# Mutating a nanobody against a CdiI immunity protein domain

The target was a CdiI immunity protein domain-containing protein from Streptomyces, possibly just one domain of it.

Target sequence: MNKQLETFIQTYLNLEQAYDTSGYLRPTLMAFDESYVQQVREGLSQVLAERSLSVEDYERLSDIEFPENESLYDYLQSMYAYLFEDRPAQPAPPE

Starting nanobody, numbered sequentially along its chain: DVQLQASGGGSVQAGGSLRLSCVASQNISDFPIVGWYRQVPGSQRERVALILRDIIIYAGSVEGRFTISRDNAKNSIYLQMNNLKPEDSAVYYCRAASPVGYWGQGTQVTVSS

The two are predicted to dock like this:
């Protein structure tokens, strides 16, 4: 997993931030450099394609516990669509 | 490491005003995202106001009463707080991000009825 995606998860998808689904997250990401945004996009695409991020690793980065891999990857797929594919609503993590 | 020094907190009566300041140890123009958060004991920090390059976003509870600004020449971020309410009482933290985020140490705001 690239460092840009790791930083994004730790800083913006963590326990303090991820439950605020008021719509500020996409504008927040897009405020950074185009190269950073592209690296986050590519990193998330790779994680989704390879399913290379475990529930345990995600919890270590985010402090958010997903009950199983399927719920994590449904969330990450929805997050990709929100950030990069014009889905209007930000997904929320469990609970 | 970037250091952020928040100040300007204090005690005021409801309806009063305060101006918070946050001075950065490095060039604040390097941070496309700056903002203010607040925290009451037992709760997580909540977003109060953000500057996202040229977009400004406020929490609904403070919109119309608070104004965030930045002065890159002074390496400073400000929060003008008008018409303060007791529910605005919290420790206020400034933040700057590029995208790694840095926090100030906080300044206490106490609004009495």
């Amino acid at each position: 997993m690239n460092k840009q995606l790791e930083t994004f998860i730790q800083t913006y998808l963590n326990l303090e931030q991820a439950y605020d689904t008021s719509g500020y997250l996409r504008p927040t990401l897009m405020a950074f450099d185009e190269s950073y945004v592209q690296q986050v996009r590519e990193g998330l695409s790779q994680v989704l394609a390879e399913r290379s991020l475990s529930v345990e690793d995600y919890e270590r980065l985010s402090d958010i516990e997903f009950p199983e891999n399927e719920s994590l990857y449904d969330y990450l797929q929805s997050m990709y669509a929100y950030l990069f594919e014009d889905r209007p609503a930000q997904p929320a993590p469990p609970e | 490491d970037v250091q952020l020094q928040a100040s300007g907190g204090g005690s005021v009566q409801a309806g009063g005003s305060l101006r918070l300041s946050c001075v950065a140890s490095q060039n604040i123009s390097d941070f496309p995202i700056v903002g203010w958060y607040r925290q009451v004991p037992g709760s997580q920090r909540e977003r109060v106001a953000l500057i996202l390059r040229d977009i400004i976003i406020y929490a609904g509870s403070v919109e119309g009463r608070f104004t965030i600004s930045r002065d890159n020449a002074k390496n400073s971020i400000y929060l003008q707080m008008n018409n303060l309410k007791p529910e605005d009482s919290a420790v206020y933290y400034c933040r700057a991000a590029s995208p790694v985020g840095y926090w100030g140490q906080g300044t206490q705001v106490t609004v009495s009825s």

All structures and effects described here came from computation, not from experiment.

## 1. I33S and P99V

In the binder's CDR1, I33 rested against target T28, A31 and F32. In CDR3, P99 lay against target F32 and Y36, with its backbone hydrogen-bonded to target Y12. As far as predicted binding went, I33S with P99V was highly detrimental. The mutant could not be placed reliably on the target. Both mutations disturbed nonpolar contacts around F32, but their effects could not be separated.

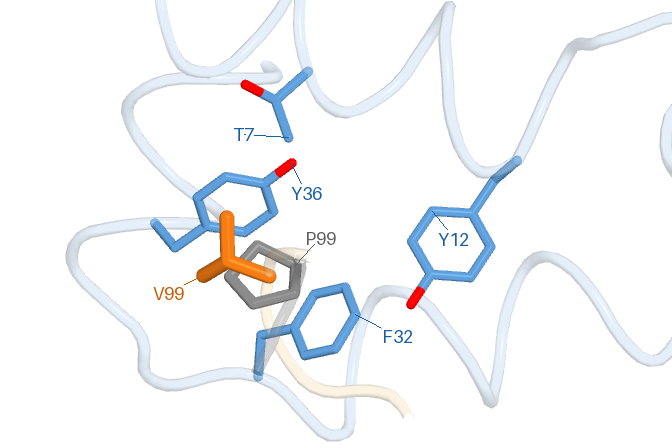
P99V beside target Y12, F32 and Y36, with the old side chain gray, the new one orange and target residues blue. Each close-up shows one of several predicted models, with close polar atoms joined by dashes; the text goes by what most predictions agree on, which may be fewer bonds.

## 2. A97K and P99R

Binder A97, in CDR3, only grazed target Y12 and F32, while P99 met both and Y36. With A97K and P99R, the binder ended up binding much worse in the prediction. No dependable binding mode emerged. Long, charged side chains may have fitted this aromatic patch poorly.

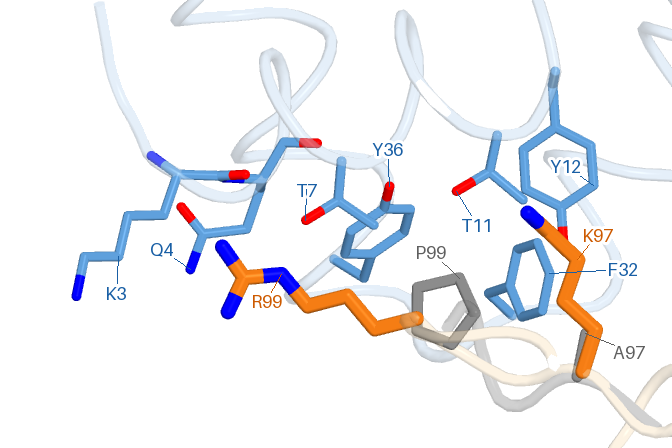
A97K and P99R, laid onto the earlier design's pose, near target Y12, F32 and Y36.

## 3. L50F and L52H

In CDR2, binder L50 had no consistent target contact, and L52 leaned on target P27. L50F with L52H was a large predicted loss for binding. The mutant's position on the target was uncertain. The rings may have crowded the surface, though neither could be blamed individually.

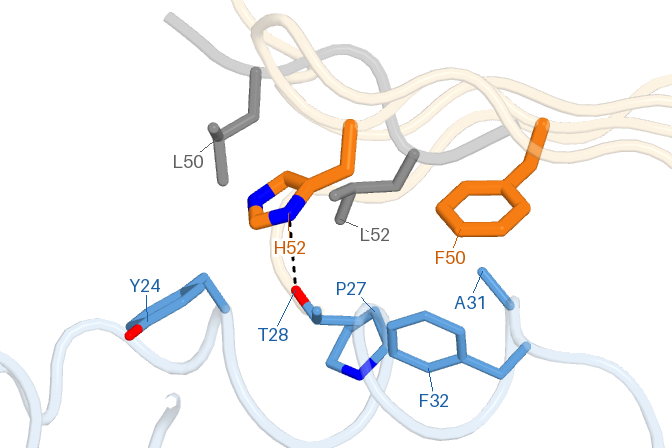
L50F and L52H near target Y24, P27 and T28.

## 4. P99Q

This mutant changed only binder P99, the neighbor of target Y12, F32 and Y36. Predicted affinity after P99Q was reduced, and the complex could not be modelled with confidence. Flexible, polar glutamine probably replaced neither proline's compact nonpolar ring nor its restraint on the backbone.

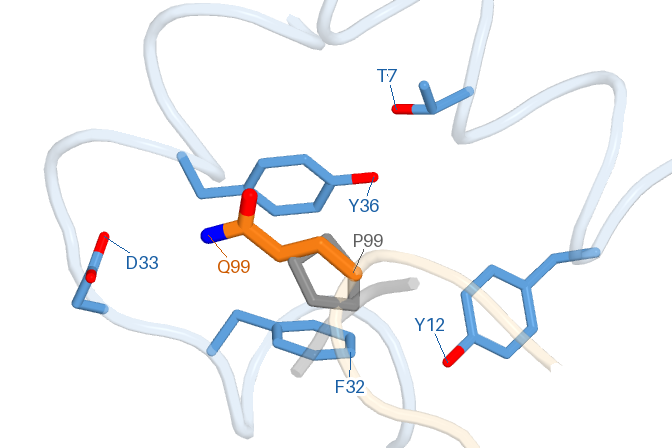
P99Q near target Y12, F32 and Y36.

## 5. I55R

Binder I55, in CDR2, made no lasting contact with the target. For predicted binding, I55R was strongly detrimental. The mutant had no reliable placement, and the original contacts did not explain why. Positive charge may have been unwelcome here.

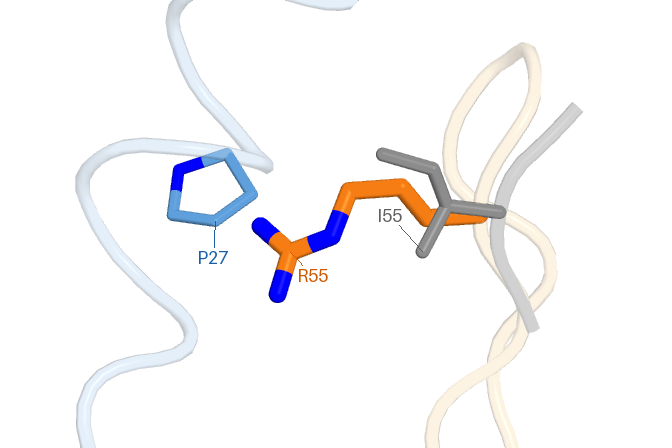
I55R, laid onto the earlier design's pose, near target P27.

## 6. L52V

Binder L52, resting on target P27, was shortened to valine. With L52V, the binder was predicted to bind about as well as before. Valine only brushed target P27, T28 and A31, suggesting that leucine's closer contact contributed little. The starting design remained the incumbent.

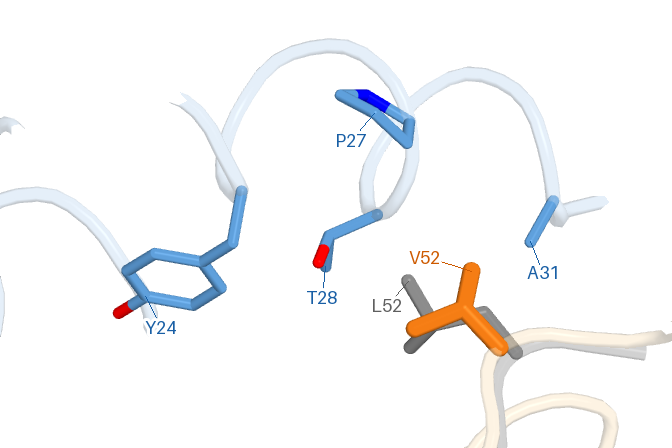
L52V near target P27, T28 and A31.

## 7. I33V

Binder I33, against target T28, A31 and F32, was trimmed by a methyl group. I33V was a large predicted gain for binding and became the incumbent. Valine kept T28 and F32 but gave up A31. A smaller side chain that stayed nonpolar and beta-branched may have let CDR1 settle more comfortably.

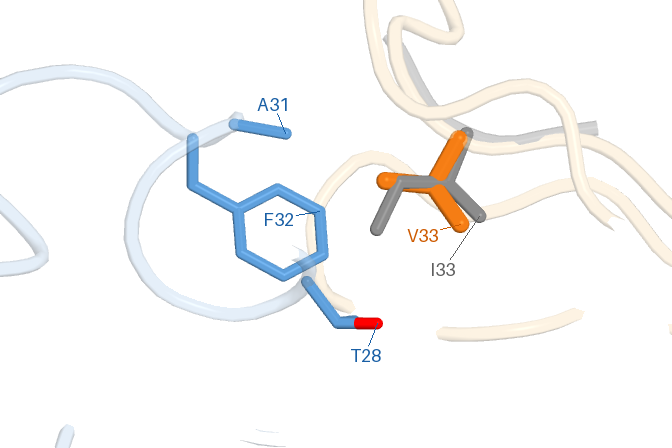
I33V beside target T28, A31 and F32.

## 8. P99A

Alanine replaced binder P99, which sat among target Y12, F32 and Y36. Modelled affinity after P99A was sharply reduced. No trustworthy complex emerged. Alanine could hardly have overcrowded the site, so the likelier cause was the loss of proline's ring, with its rigidity and contact surface.

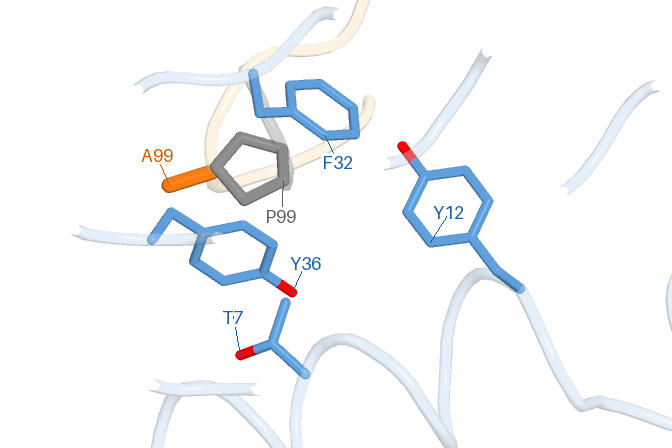
P99A, laid onto the earlier design's pose, near target Y12, F32 and Y36.

## 9. S98N

Binder S98, in CDR3, made only glancing contact with target F32. As far as binding the target went, S98N was predicted to be beneficial, and it joined I33V in the incumbent. Asparagine touched F32 just as lightly, so the contacts did not explain the gain. It may have favored a suitable loop shape.

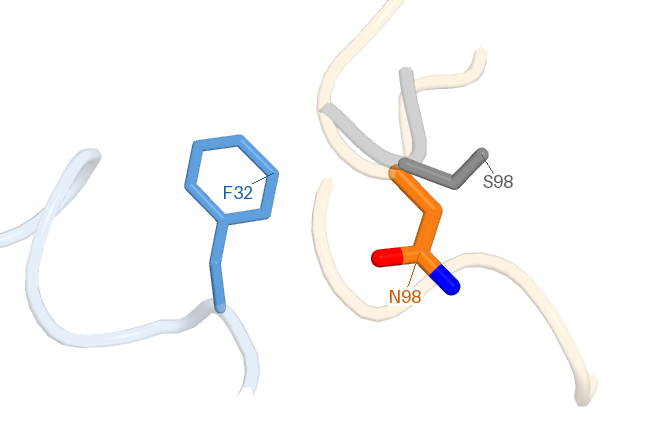
S98N near target F32.

## 10. L52E and N98R

In the incumbent, binder L52 lay against target P27 and T28, and N98 skimmed target F32. With L52E and N98R, the binder ended up with much worse predicted binding. Glutamate kept leucine's contacts and hydrogen-bonded to T28's side chain and backbone, while arginine still only skimmed F32. Stripping water from a charged group may have cost more than those bonds repaid, but either mutation could have been responsible.

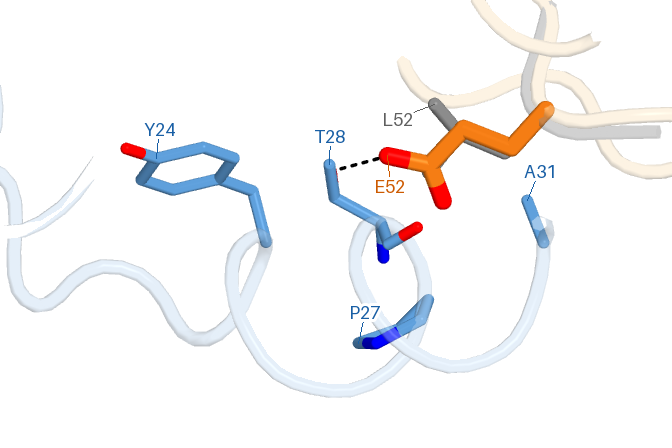
L52E beside target P27 and T28.

## 11. V100P

Binder V100, in CDR3, lightly touched target T7. V100P was a predicted loss for binding. The new proline grazed target T7 and T11. Binder R53 gained a salt bridge to target D33, and binder R95 hydrogen-bonded to target Q17 and the T11 backbone, but P99 lost its backbone bond to target Y12. Consecutive prolines may have forced the loop into a less suitable shape.

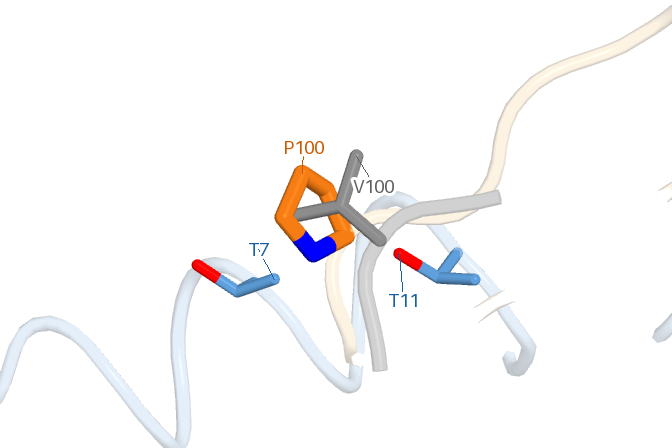
V100P near target T7 and T11.

## 12. P32I and I57H

Binder P32, in CDR1, met target A31 and F32, while I57, in CDR2, rested on target Y24. Predicted affinity after P32I and I57H was greatly reduced. Both replacements kept those partners. Elsewhere, binder Q44 reached target Y19 and binder R95 hydrogen-bonded to target T11 and Q17, but binder R47 lost its salt bridge to target D20. That loss may have mattered, though it could not be traced to either mutation.

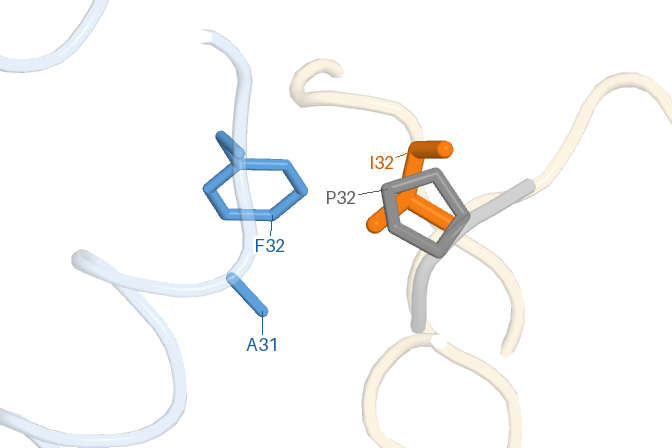
P32I beside target A31 and F32.

## 13. L52Q

Glutamine replaced binder L52, which lay against target P27 and T28. L52Q was neutral for predicted binding and was not kept. Glutamine retained those contacts and hydrogen-bonded to T28 and the backbone of target Y24. The new bonds probably just repaid the cost of taking the amide out of water.

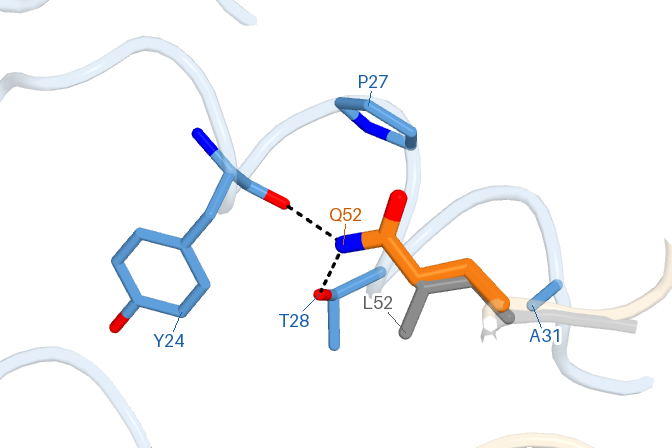
L52Q beside target Y24, P27 and T28.

## 14. P99L

Leucine took the place of binder P99 beside target Y12, F32 and Y36. With P99L, the binder was expected to bind far worse. Its placement on the target was unreliable. Since alanine and glutamine had also fared poorly, the site seemed to need proline's geometry, which hydrophobicity alone could not supply.

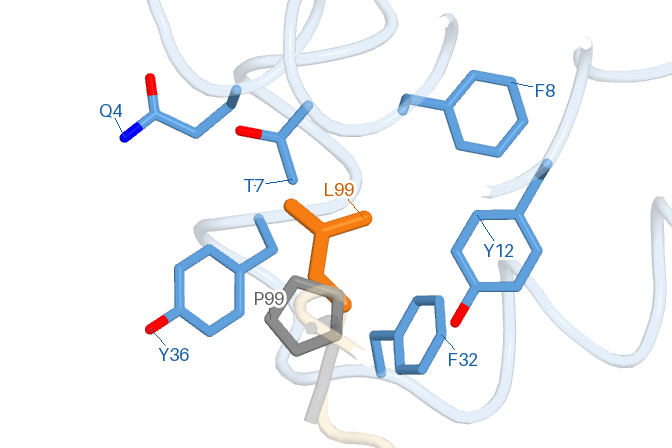
P99L near target Y12, F32 and Y36.

## 15. A97D

Binder A97 only brushed target Y12 and F32. A97D was a predicted gain for binding and was carried into the incumbent. Aspartate lay against both rings and hydrogen-bonded to Y12, so a short acceptor apparently suited the tyrosine's hydroxyl. Salt bridges also formed from binder R45 to target E16 and from binder R53 to target D33, while P99's backbone bond moved from target Y12 to T11.

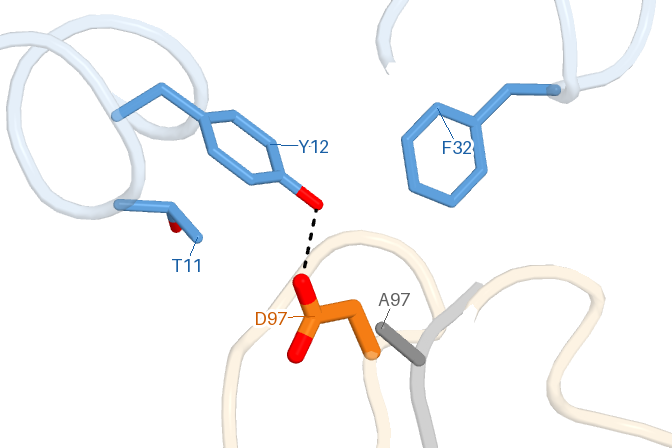
A97D beside target T11, Y12 and F32.

## 16. L52I and G101A

Binder L52 rested on target P27 and T28, and G101, in CDR3, grazed target T11. Predicted affinity after L52I and G101A was improved, and both entered the incumbent. Isoleucine kept only P27, and alanine still grazed T11. Binder P32 settled against target A31, binder Y37 hydrogen-bonded to target Q17, and binder R45 added a backbone bond to target E16. Meanwhile, binder R47 left target Y24, R53 lost its bridge to target D33, and D97 eased off target Y12's ring. The binder seemed to have shifted slightly, but neither mutation could take the credit alone.

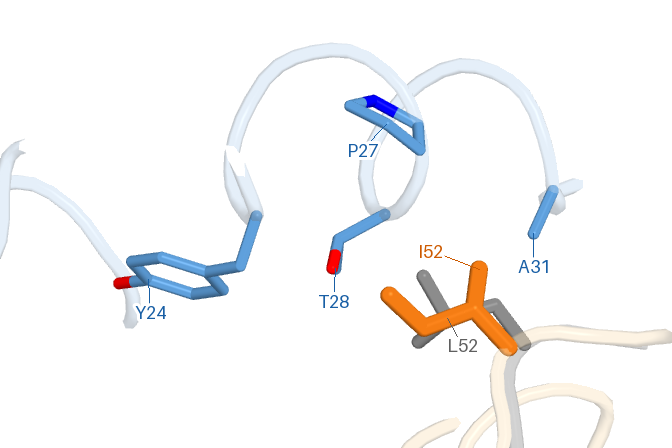
L52I near target P27 and T28.

## 17. I55F

Binder I55 now lightly touched target P27. As far as modelled binding went, I55F was neutral, so the incumbent stood. Phenylalanine found no consistent target contact. Its tolerance here suggested that arginine's earlier trouble lay more in charge than in bulk.

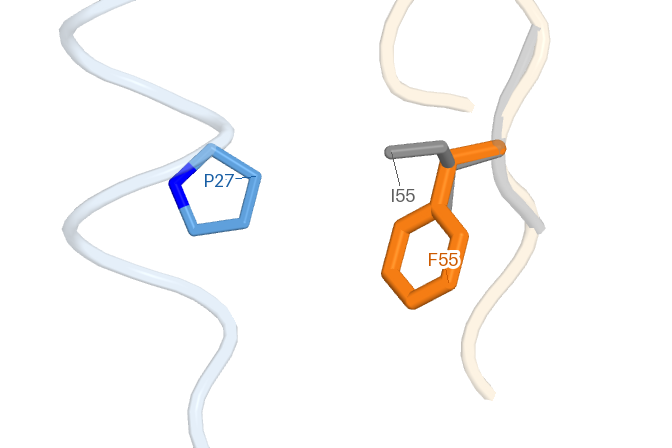
I55F near target P27.

## 18. R95N

Binder R95, at the base of CDR3, made light contact with target T11, Y12 and Q17. With R95N, the binder ended up binding much worse in the prediction, and the incumbent was retained. Asparagine no longer reached the target consistently. Binder Y37 traded its hydrogen bond to target Q17 for simple contact, and R45 lost its backbone bond to target E16, although binder R47 and I52 regained target Y24 and T28, respectively. Arginine's long side chain may have supported the neighboring polar network.

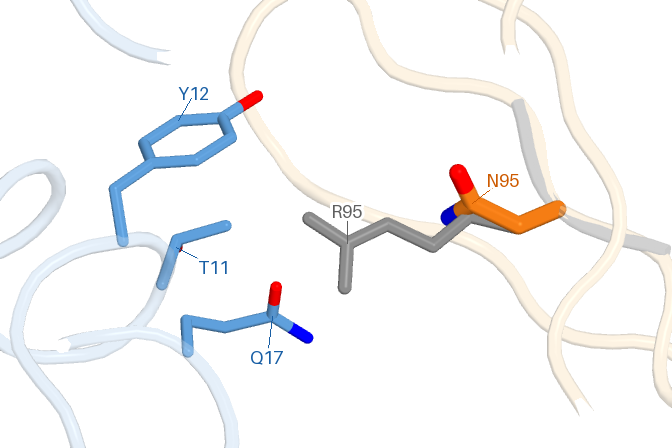
R95N near target T11, Y12 and Q17.

## The final design and what the target wants

The best design was mutant 16, carrying I33V, L52I, A97D, S98N and G101A. It was predicted to bind far better than the start, with a confidently modelled interface.

Final sequence: DVQLQASGGGSVQAGGSLRLSCVASQNISDFPVVGWYRQVPGSQRERVALIIRDIIIYAGSVEGRFTISRDNAKNSIYLQMNNLKPEDSAVYYCRADNPVAYWGQGTQVTVSS

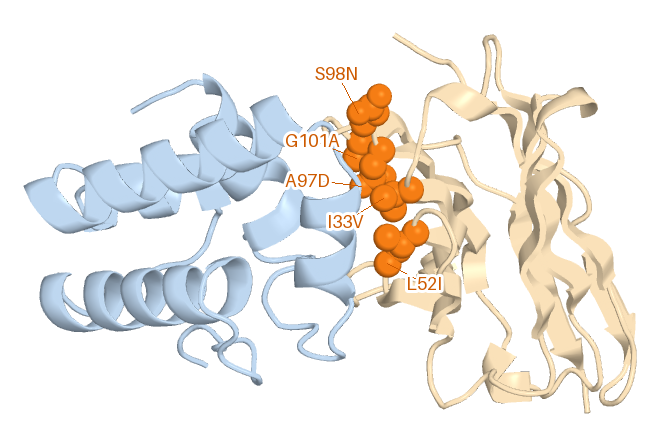
The final complex, with the target pale blue, the binder pale orange and side chains that differ from the start as orange spheres.

The predictions favored compact side chains around target Y12, F32 and Y36. Binder position 99 needed proline, which lay against F32 and Y36 and, in the final complex, again hydrogen-bonded through its backbone to Y12. Aspartate at binder position 97 supplied another bond to Y12, and asparagine was preferred to serine at 98. In CDR1, valine at 33 fitted target T28 and F32, alongside binder P32 against target A31 and F32.

The target's polar loop region was met by the framework: binder R45 paired with target E16, binder R47 with target D20 and S22, and binder Y37 with target Q17. Binder R95 was worth keeping despite its light contacts. In CDR2, L50 and I57 covered target Y24, I52 met target P27, and R53 bonded to the target's A31 backbone. Position 52 tolerated several uncharged side chains.

The predictions argued against replacing binder P99, shortening R95 to asparagine, or placing arginine at 55 or proline at 100. Evidence against L50F, L52H, L52E, I33S, A97K, N98R, P32I and I57H came only from paired mutations. Extra hydrogen bonds alone did not ensure better predicted binding.